A nanobody against an NTF2 family protein from Verrucomicrobium

The target was a nuclear transport factor 2 (NTF2) family protein from Verrucomicrobium, and the binder a nanobody of 116 residues, numbered sequentially along its chain. All structures were computed, and every verdict on binding rests on prediction rather than measurement.

Target sequence: MNATACEAPRPLPAHSPAELLANKYVAAMNSQNPDAVARCFDPDALVEDEHRRHTGTIQIHAWISEAFEKYHPMLDVRELTGGDGRITITGLVSGSFDGSPVMLQHQMEHDGWLITHLAIHPAE

Starting design: QVQLVESGGGLVQPRGSLRLSCAASGFLGVPKLHSWYRQAPGKEREMVSTIWSAFLGGNYSDSVKGRFTISRDNAKNTVYLHMNSLKPEDTAVYYCNASAHHKAPWGQGTQVTVSS

Structure prediction before any mutation:
């Protein structure tokens, strides 16, 4: 008995709060501005990247500051999907690292205002 | 048991000012308070402001941006909302809380009434 209760993520509606939040995050990332990135997150948000966890404003700011200094990443968005408090940004990330560029997914949970959880994975 | 206590509300005239404060009482594990919400009669509770730090500042809903300022005393785990240029549409019960992951049970709130 196979159920179809799970629904695949759909394109985010234009001008929705979720789309606006995703666009704010992408702009902050591409500005290489750690303060702008930190301000996209809930003060106690969780970021999971490279098998590490960063919790709260101080750790998230440190995480993205180090990533900017080390890799100078630029995110070229290819697909923006979501629903039910989730956003997935699928995009090509280029920068100062071996294997650049790489297709990554930025998987987010949010409350309509701020990102509460971010996990970054290679796209399959 | 954590109890959030909001204070500083009252009746004010339009264009007036108020300063709200909020603290938590309870046992170890009291969450860090950094957000203000409000609920007007017949409406859903809405986010008003969140503070990241003194350096990064705060975030504000469009309806209050430029008129309200959030601040925090880390030593006392107390969050403040300085309200200026108050309007009748600011009339609501104001509540504080922590983040989405660590919210405490809502307190009683503090009533702000701006006369029309």
């Amino acid at each position: 008995m196979n159920a179809t209760a799970c629904e695949a993520p759909r394109p985010l509606p234009a001008h929705s709060p979720a789309e606006l939040l995703a666009n704010k995050y992408v702009a902050a990332m591409n500005s290489q501005n750690p303060d702008a990135v930190a301000r996209c997150f809930d003060p106690d948000a969780l970021v999971e990247d490279e098998h590490r966890r960063h919790t709260g404003t101080i750790q998230i700011h440190a995480w993205i500051s180090e990533a900017f200094e080390k890799y100078h990443p630029m995110l070229d968005v290819r697909e923006l999907t979501g629903g039910d408090g989730r956003i997935t940004i699928t995009g090509l990330v280029s920068g100062s690292f071996d294997g650049s560029p790489v297709m990554l997914q930025h998987q987010m949970e949010h409350d309509g205002w701020l990102i509460t959880h971010l996990a970054i994975h290679p796209a399959e | 048991q954590v109890q959030l206590v909001e204070s500083g509300g009252g009746l004010v005239q339009p264009r007036g000012s108020l300063r709200l404060s909020c603290a938590a009482s309870g046992f170890l594990g009291v969450p860090k308070l950094h957000s203000w919400y409000r609920q007007a009669p017949g409406k859903e509770r809405e986010m008003v402001s969140t503070i990241w730090s003194a350096f990064l500042g705060g975030n504000y809903s469009d309806s209050v941006k430029g008129r309200f300022t959030i601040s925090r005393d880390n030593a006392k785990n107390t969050v403040y909302l300085h309200m200026n240029s108050l309007k009748p549409e600011d009339t609501a019960v104001y509540y504080c809380n922590a983040s989405a992951h660590h919210k405490a049970p809502w307190g009683q709130g503090t009533q702000v009434t701006v006369s029309s």

The starting design sat over the target loop from Phe41 to Asp44. The nanobody's His34 (CDR1), Thr50 and Trp52 (CDR2) gathered around target Pro43, while Leu56 (CDR2) reached Asp35 on the adjoining helix. In CDR3, Ser99 and His102 met target Asp44, and His101 hydrogen-bonded to the backbone of Thr116. Framework Met47 rested on target Trp113. Each trial was compared with the baseline, the best design up to that point.

Trial 1. Thr50Ile, Trp52Tyr and Ser99Ile were made together. Thr50 had rested on target Pro43, and Ser99 had hydrogen-bonded to Asp44. Trp52 had lain against target Arg39, Pro43 and Leu114 and bonded to the backbone of Phe41. The resulting interface was predicted to be much less stable, and the nanobody could not be placed reliably. Isoleucine lacks the hydroxyl of serine or threonine, but no single replacement could be blamed.

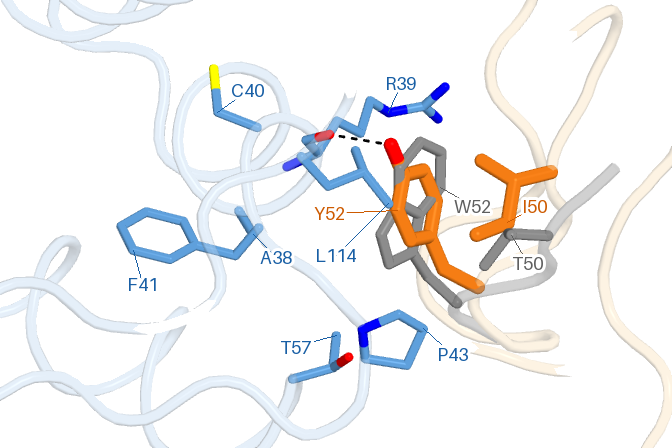
Trp52Tyr and Thr50Ile near target Arg39, Phe41 and Pro43, with old side chains in gray, new ones in orange and target residues in blue. The close-ups each come from a single predicted structure, whose polar contacts are dashed; some don't hold up in repeat predictions, and the text doesn't count them.

Trial 2. Leu56Glu replaced the CDR2 leucine that lay against target Asp35. The computed effect on binding was strongly unfavorable, and no dependable pose emerged. Losing the leucine's nonpolar fit against the helix was a likely cause, perhaps aggravated by bringing two carboxylates together.

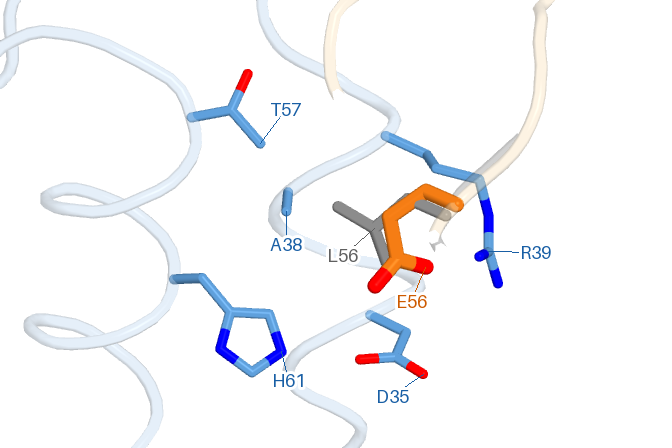
Leu56Glu laid onto the baseline pose, near target Asp35, Arg39 and His61.

Trial 3. Ile51Ala, Phe55Tyr and Ser99Tyr were combined. In CDR2, Ile51 had only grazed target Pro43 and Phe55 had only grazed Asp35, whereas Ser99 had bonded to Asp44. In this binder, the set was predicted to reduce binding sharply, leaving its position uncertain. A bulky ring in place of the bonded serine was a plausible but unisolated cause.

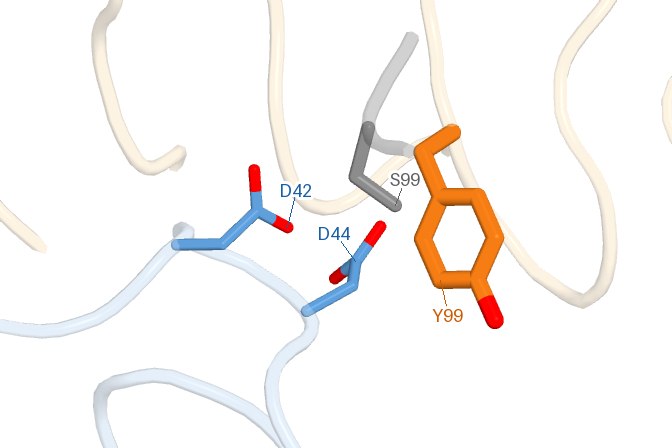
Ser99Tyr laid onto the baseline pose, near target Asp42 and Asp44.

Trial 4. His34Thr changed the CDR1 residue that leaned on target Pro43. The modelled interface was far less stable, with no well-defined arrangement of the partners. A flat imidazole can cover part of a proline ring, and the shorter threonine probably could not reproduce that fit.

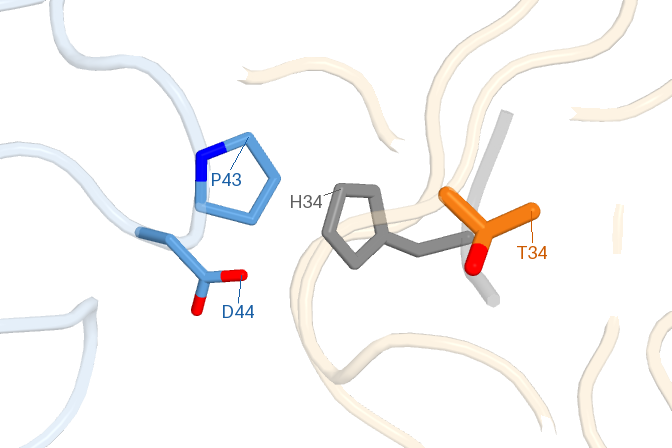
His34Thr laid onto the baseline pose, near target Pro43 and Asp44.

Trial 5. Ser99Asp altered only the serine bonded to target Asp44. This proved highly unfavorable for predicted binding, and the model settled on no trustworthy pose. The site seemed to depend on serine's compact hydrogen-bond donor. Aspartate is larger, normally cannot donate, and would add negative charge beside target Asp42 and Asp44.

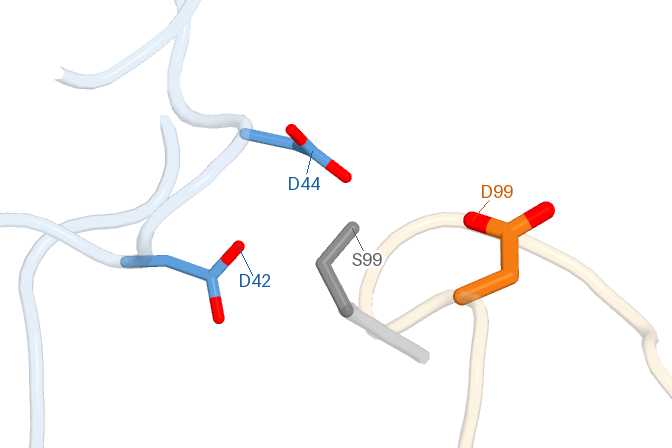
Ser99Asp laid onto the baseline pose, near target Asp42 and Asp44.

Trial 6. His34Met, Leu56Thr and His102Tyr touched all three CDRs, where the old residues had met target Pro43, Asp35 and Asp44, respectively. Together they greatly reduced expected binding, and the docking became unreliable. Positions 34 and 56 had each been sensitive alone, so the result said little about tyrosine at 102.

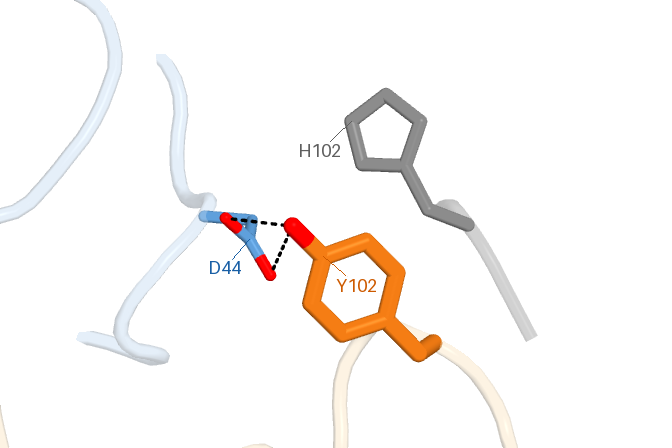
His102Tyr beside target Asp44.

Trial 7. Trp52Tyr was joined by Phe55Leu and Ser99Pro. Trp52 had spanned target Arg39, Pro43 and Leu114 and bonded to Phe41, Phe55 had brushed Asp35, and Ser99 had bonded to Asp44. The computed interface lost much of its stability and had no clear geometry. Proline removes the hydroxyl and constrains the backbone, which could have sufficed, although the CDR2 replacements could not be judged separately.

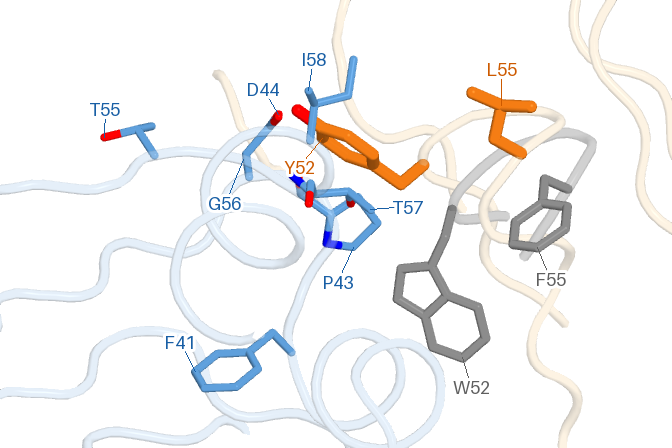
Trp52Tyr and Phe55Leu laid onto the baseline pose, near target Phe41, Pro43 and Thr57.

Trial 8. Ile51Trp enlarged a CDR2 residue that had made only glancing contact with target Pro43. The predicted effect on binding was favorable, and the variant became the baseline. The tryptophan was just as marginal to the interface, so its own contacts did not explain the gain. It may have adjusted the set of CDR2: in this model Trp52 and Leu56 also reached target Thr57, and the Leu56 backbone bonded to Arg39.

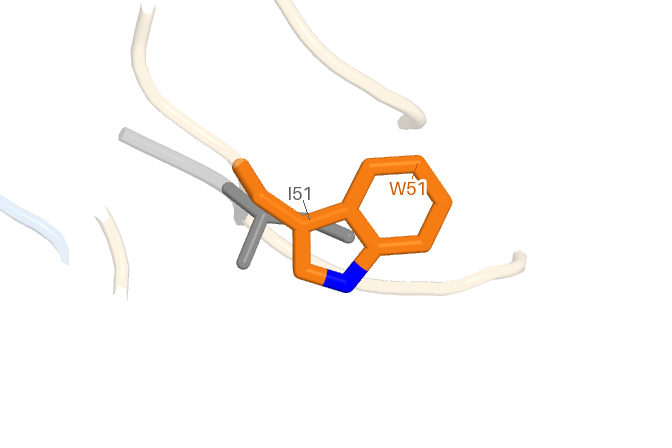
Ile51Trp, with no target residue close enough to be drawn.

Trial 9. Leu56Tyr replaced a leucine that now touched target Asp35 and Thr57 and bonded through its backbone to Arg39. In this binder, the replacement cut predicted binding severely, and no credible pose remained. The long, rigid phenol probably fitted poorly where a branched aliphatic side chain had sat.

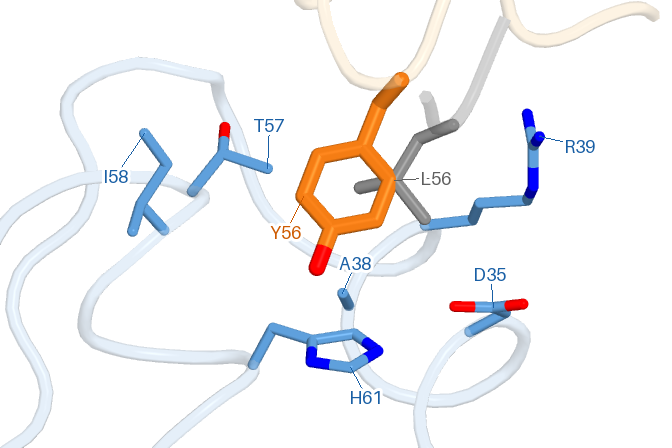
Leu56Tyr among target Asp35, Arg39, Thr57 and His61.

Trial 10. Ser99Thr added a methyl group to the side chain bonded to target Asp44. The interface was predicted to be far less stable, and its geometry was unresolved. Because the hydroxyl was retained, a donor alone appeared insufficient. Branching may have crowded the site or turned the hydroxyl away.

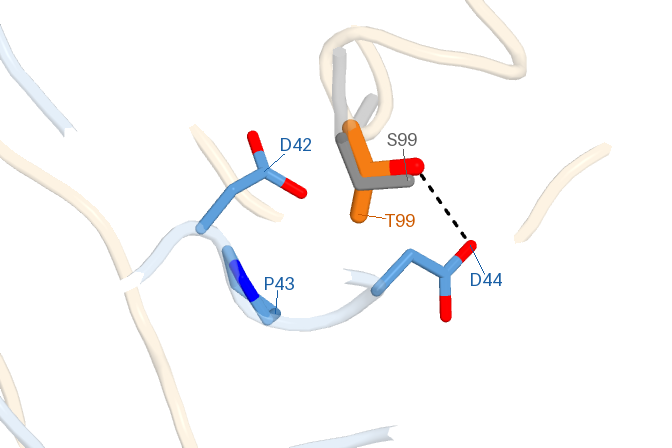
Ser99Thr near target Asp42, Pro43 and Asp44.

Trial 11. Leu56Lys put a positive charge where leucine had met target Asp35 and Thr57. The modelled effect on binding was very unfavorable, with no reliable placement. A salt bridge to Asp35 was conceivable, but both charges had now fared badly here, suggesting that leucine's shape and nonpolar surface mattered more.

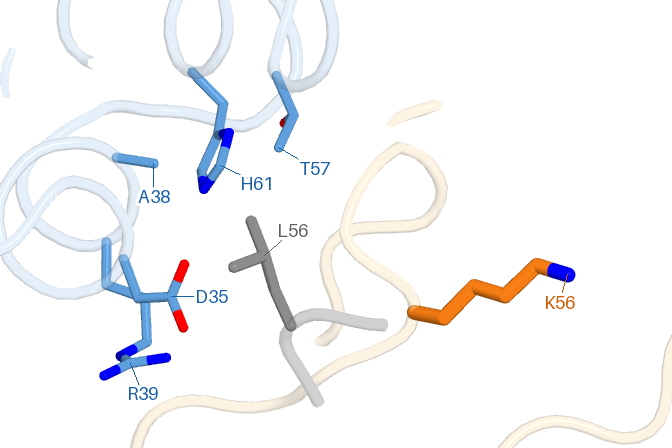
Leu56Lys laid onto the baseline pose, near target Asp35, Arg39 and Thr57.

Trial 12. His34Glu exchanged the ring lying on target Pro43 for a flexible acid. Expected binding fell steeply, and the complex could not be modelled with confidence. Like threonine and methionine, glutamate offered no flat face to the proline, and its charge probably suited this acidic loop poorly.

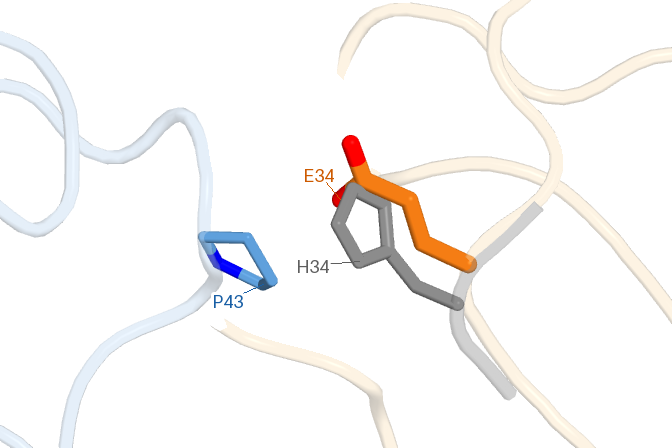
His34Glu beside target Pro43.

Trial 13. Trp52Phe shrank the ring that had touched target Arg39, Pro43, Thr57 and Leu114 and bonded to the Phe41 backbone. The computed interface was more stable, and the replacement was carried forward with Ile51Trp. Phenylalanine kept Arg39 and Pro43 but gave up the other contacts, while the nanobody's Asn59 gained a hydrogen bond to the Arg39 backbone. The smaller ring may have let CDR2 settle more comfortably against the helix.

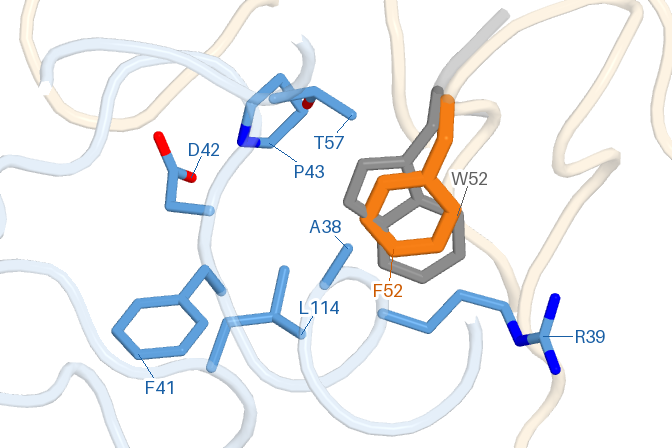
Trp52Phe near target Arg39, Phe41, Pro43, Thr57 and Leu114.

Trial 14. Phe52Tyr, Phe55Asp and His102Phe were made together. Phe52 had lain on target Arg39 and Pro43, Phe55 had skimmed Asp35 and His61, and His102 by now hydrogen-bonded to Asp44. The combination was favorable for predicted binding, and all three entered the baseline. Tyr52 kept the ring contacts, reached Thr57 and bonded to the backbone of Arg39 and Phe41. Asp55 made no lasting contact, and Phe102 lay against Asp44 without a hydrogen bond. The tyrosine's bonds were an attractive explanation, but credit could not be assigned. Its presence here suggested that the losses in trials 1 and 7 came from its companions, which both times included a Ser99 replacement, or from the earlier background.

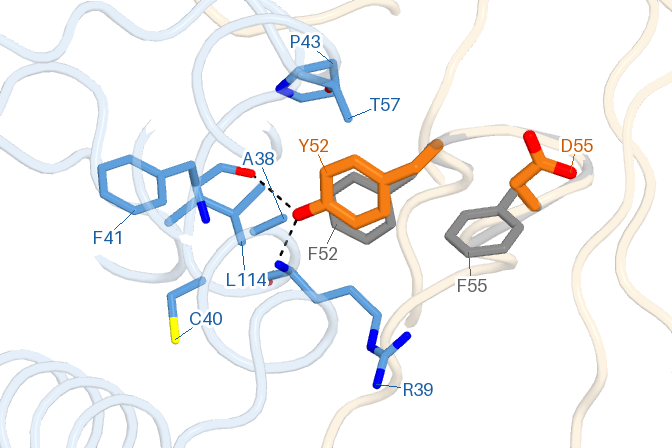
Phe52Tyr and Phe55Asp, with target Arg39, Phe41, Pro43 and Thr57.

Trial 15. Ala100Met lengthened a CDR3 residue whose backbone bonded to target Asp42. In this binder, it was predicted to weaken binding greatly, and the pose became indeterminate. Methionine has the same backbone donor, so its bulk probably prevented the close approach that the bond required.

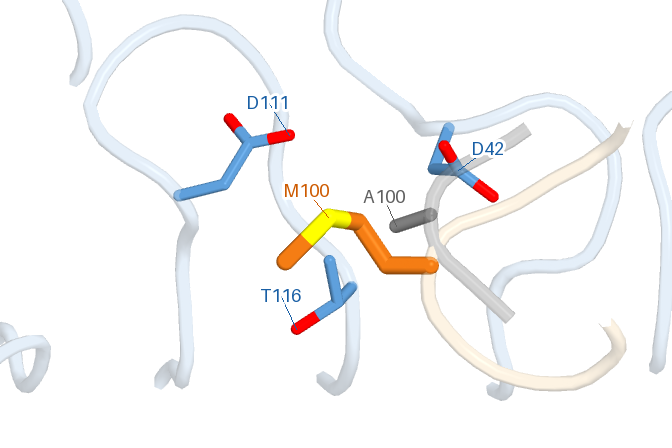
Ala100Met near target Asp42, Asp111 and Thr116.

Trial 16. Leu56Phe replaced the leucine, which in this baseline touched target Asp35 and His61 and kept its backbone bond to Arg39. The predicted interface was much less stable, although a pose was still obtained. Phenylalanine preserved the bond and lay against Thr57 and His61, but left Asp35, and the nanobody's Ser99 lost its contact with target Pro43. The ring may have shifted the whole binder, suggesting that nonpolar character without leucine's shape was not enough.

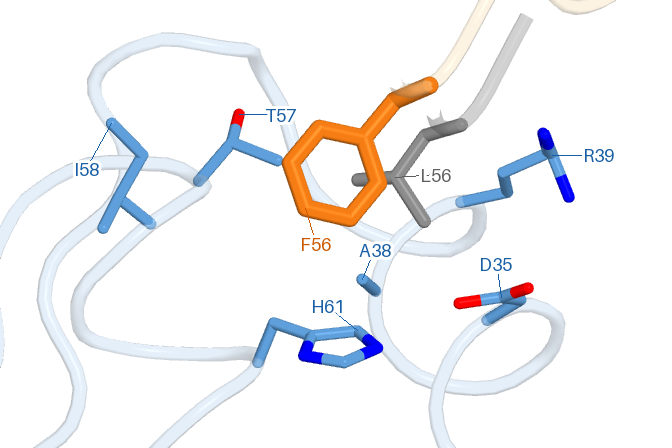
Leu56Phe among target Asp35, Arg39, Thr57 and His61.

Trial 17. Thr50Ser, Ala100His and Phe102His were combined. Thr50 had touched target Pro43 and Leu114, the Ala100 backbone had bonded to Asp42, and Phe102 had rested on Asp44. The computed effect on binding was strongly unfavorable, and no convincing pose was found. Histidine at 102 had been tolerated earlier, so added bulk at 100 or the lost methyl at 50 seemed likelier causes.

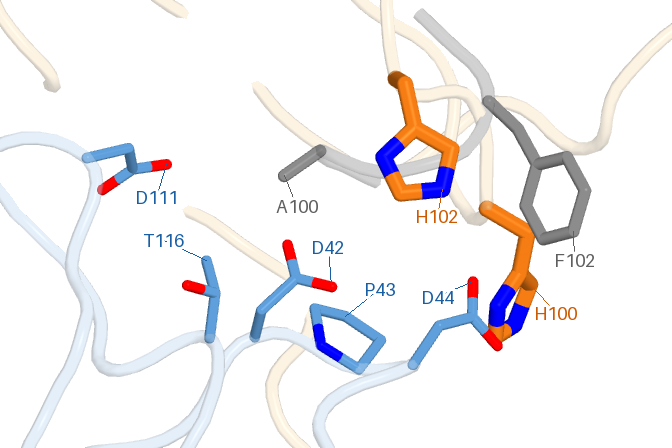
Ala100His and Phe102His laid onto the baseline pose, near target Asp42, Asp44 and Asp111.

The best design was that of trial 14, which differed from the start by Ile51Trp, Trp52Tyr, Phe55Asp and His102Phe. Its interface was modelled with confidence, and its predicted binding was far better than the starting design's.

Final design: QVQLVESGGGLVQPRGSLRLSCAASGFLGVPKLHSWYRQAPGKEREMVSTWYSADLGGNYSDSVKGRFTISRDNAKNTVYLHMNSLKPEDTAVYYCNASAHFKAPWGQGTQVTVSS

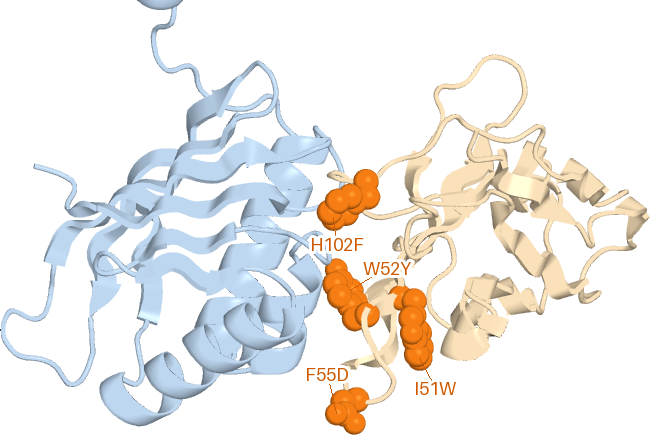
The whole final complex, with the target in pale blue, the binder in pale orange and the side chains that differ from the start as orange spheres.

The predictions favored a binder fitted closely around the target's Asp42, Pro43 and Asp44. Pro43 was best served by histidine at binder position 34 and a single aromatic ring at 52, with threonine at 50 alongside. The two aspartates called for small residues: serine at 99, bonding to Asp44, and alanine at 100, offering its backbone to Asp42. On the neighboring helices, the models preferred leucine at 56 against target Asp35 and His61, while the binder's Tyr52 and Asn59 bonded to the Arg39 backbone. Framework Tyr37 and Met47 covered target Trp113 but were never varied.

There was more latitude at binder positions 51, 55 and 102, where the best design carried tryptophan, aspartate and phenylalanine, the last two never tested alone. The predictions argued against replacing His34 or Ser99, even the latter with threonine, against enlarging Ala100, and against either a charge or an aromatic ring in place of Leu56.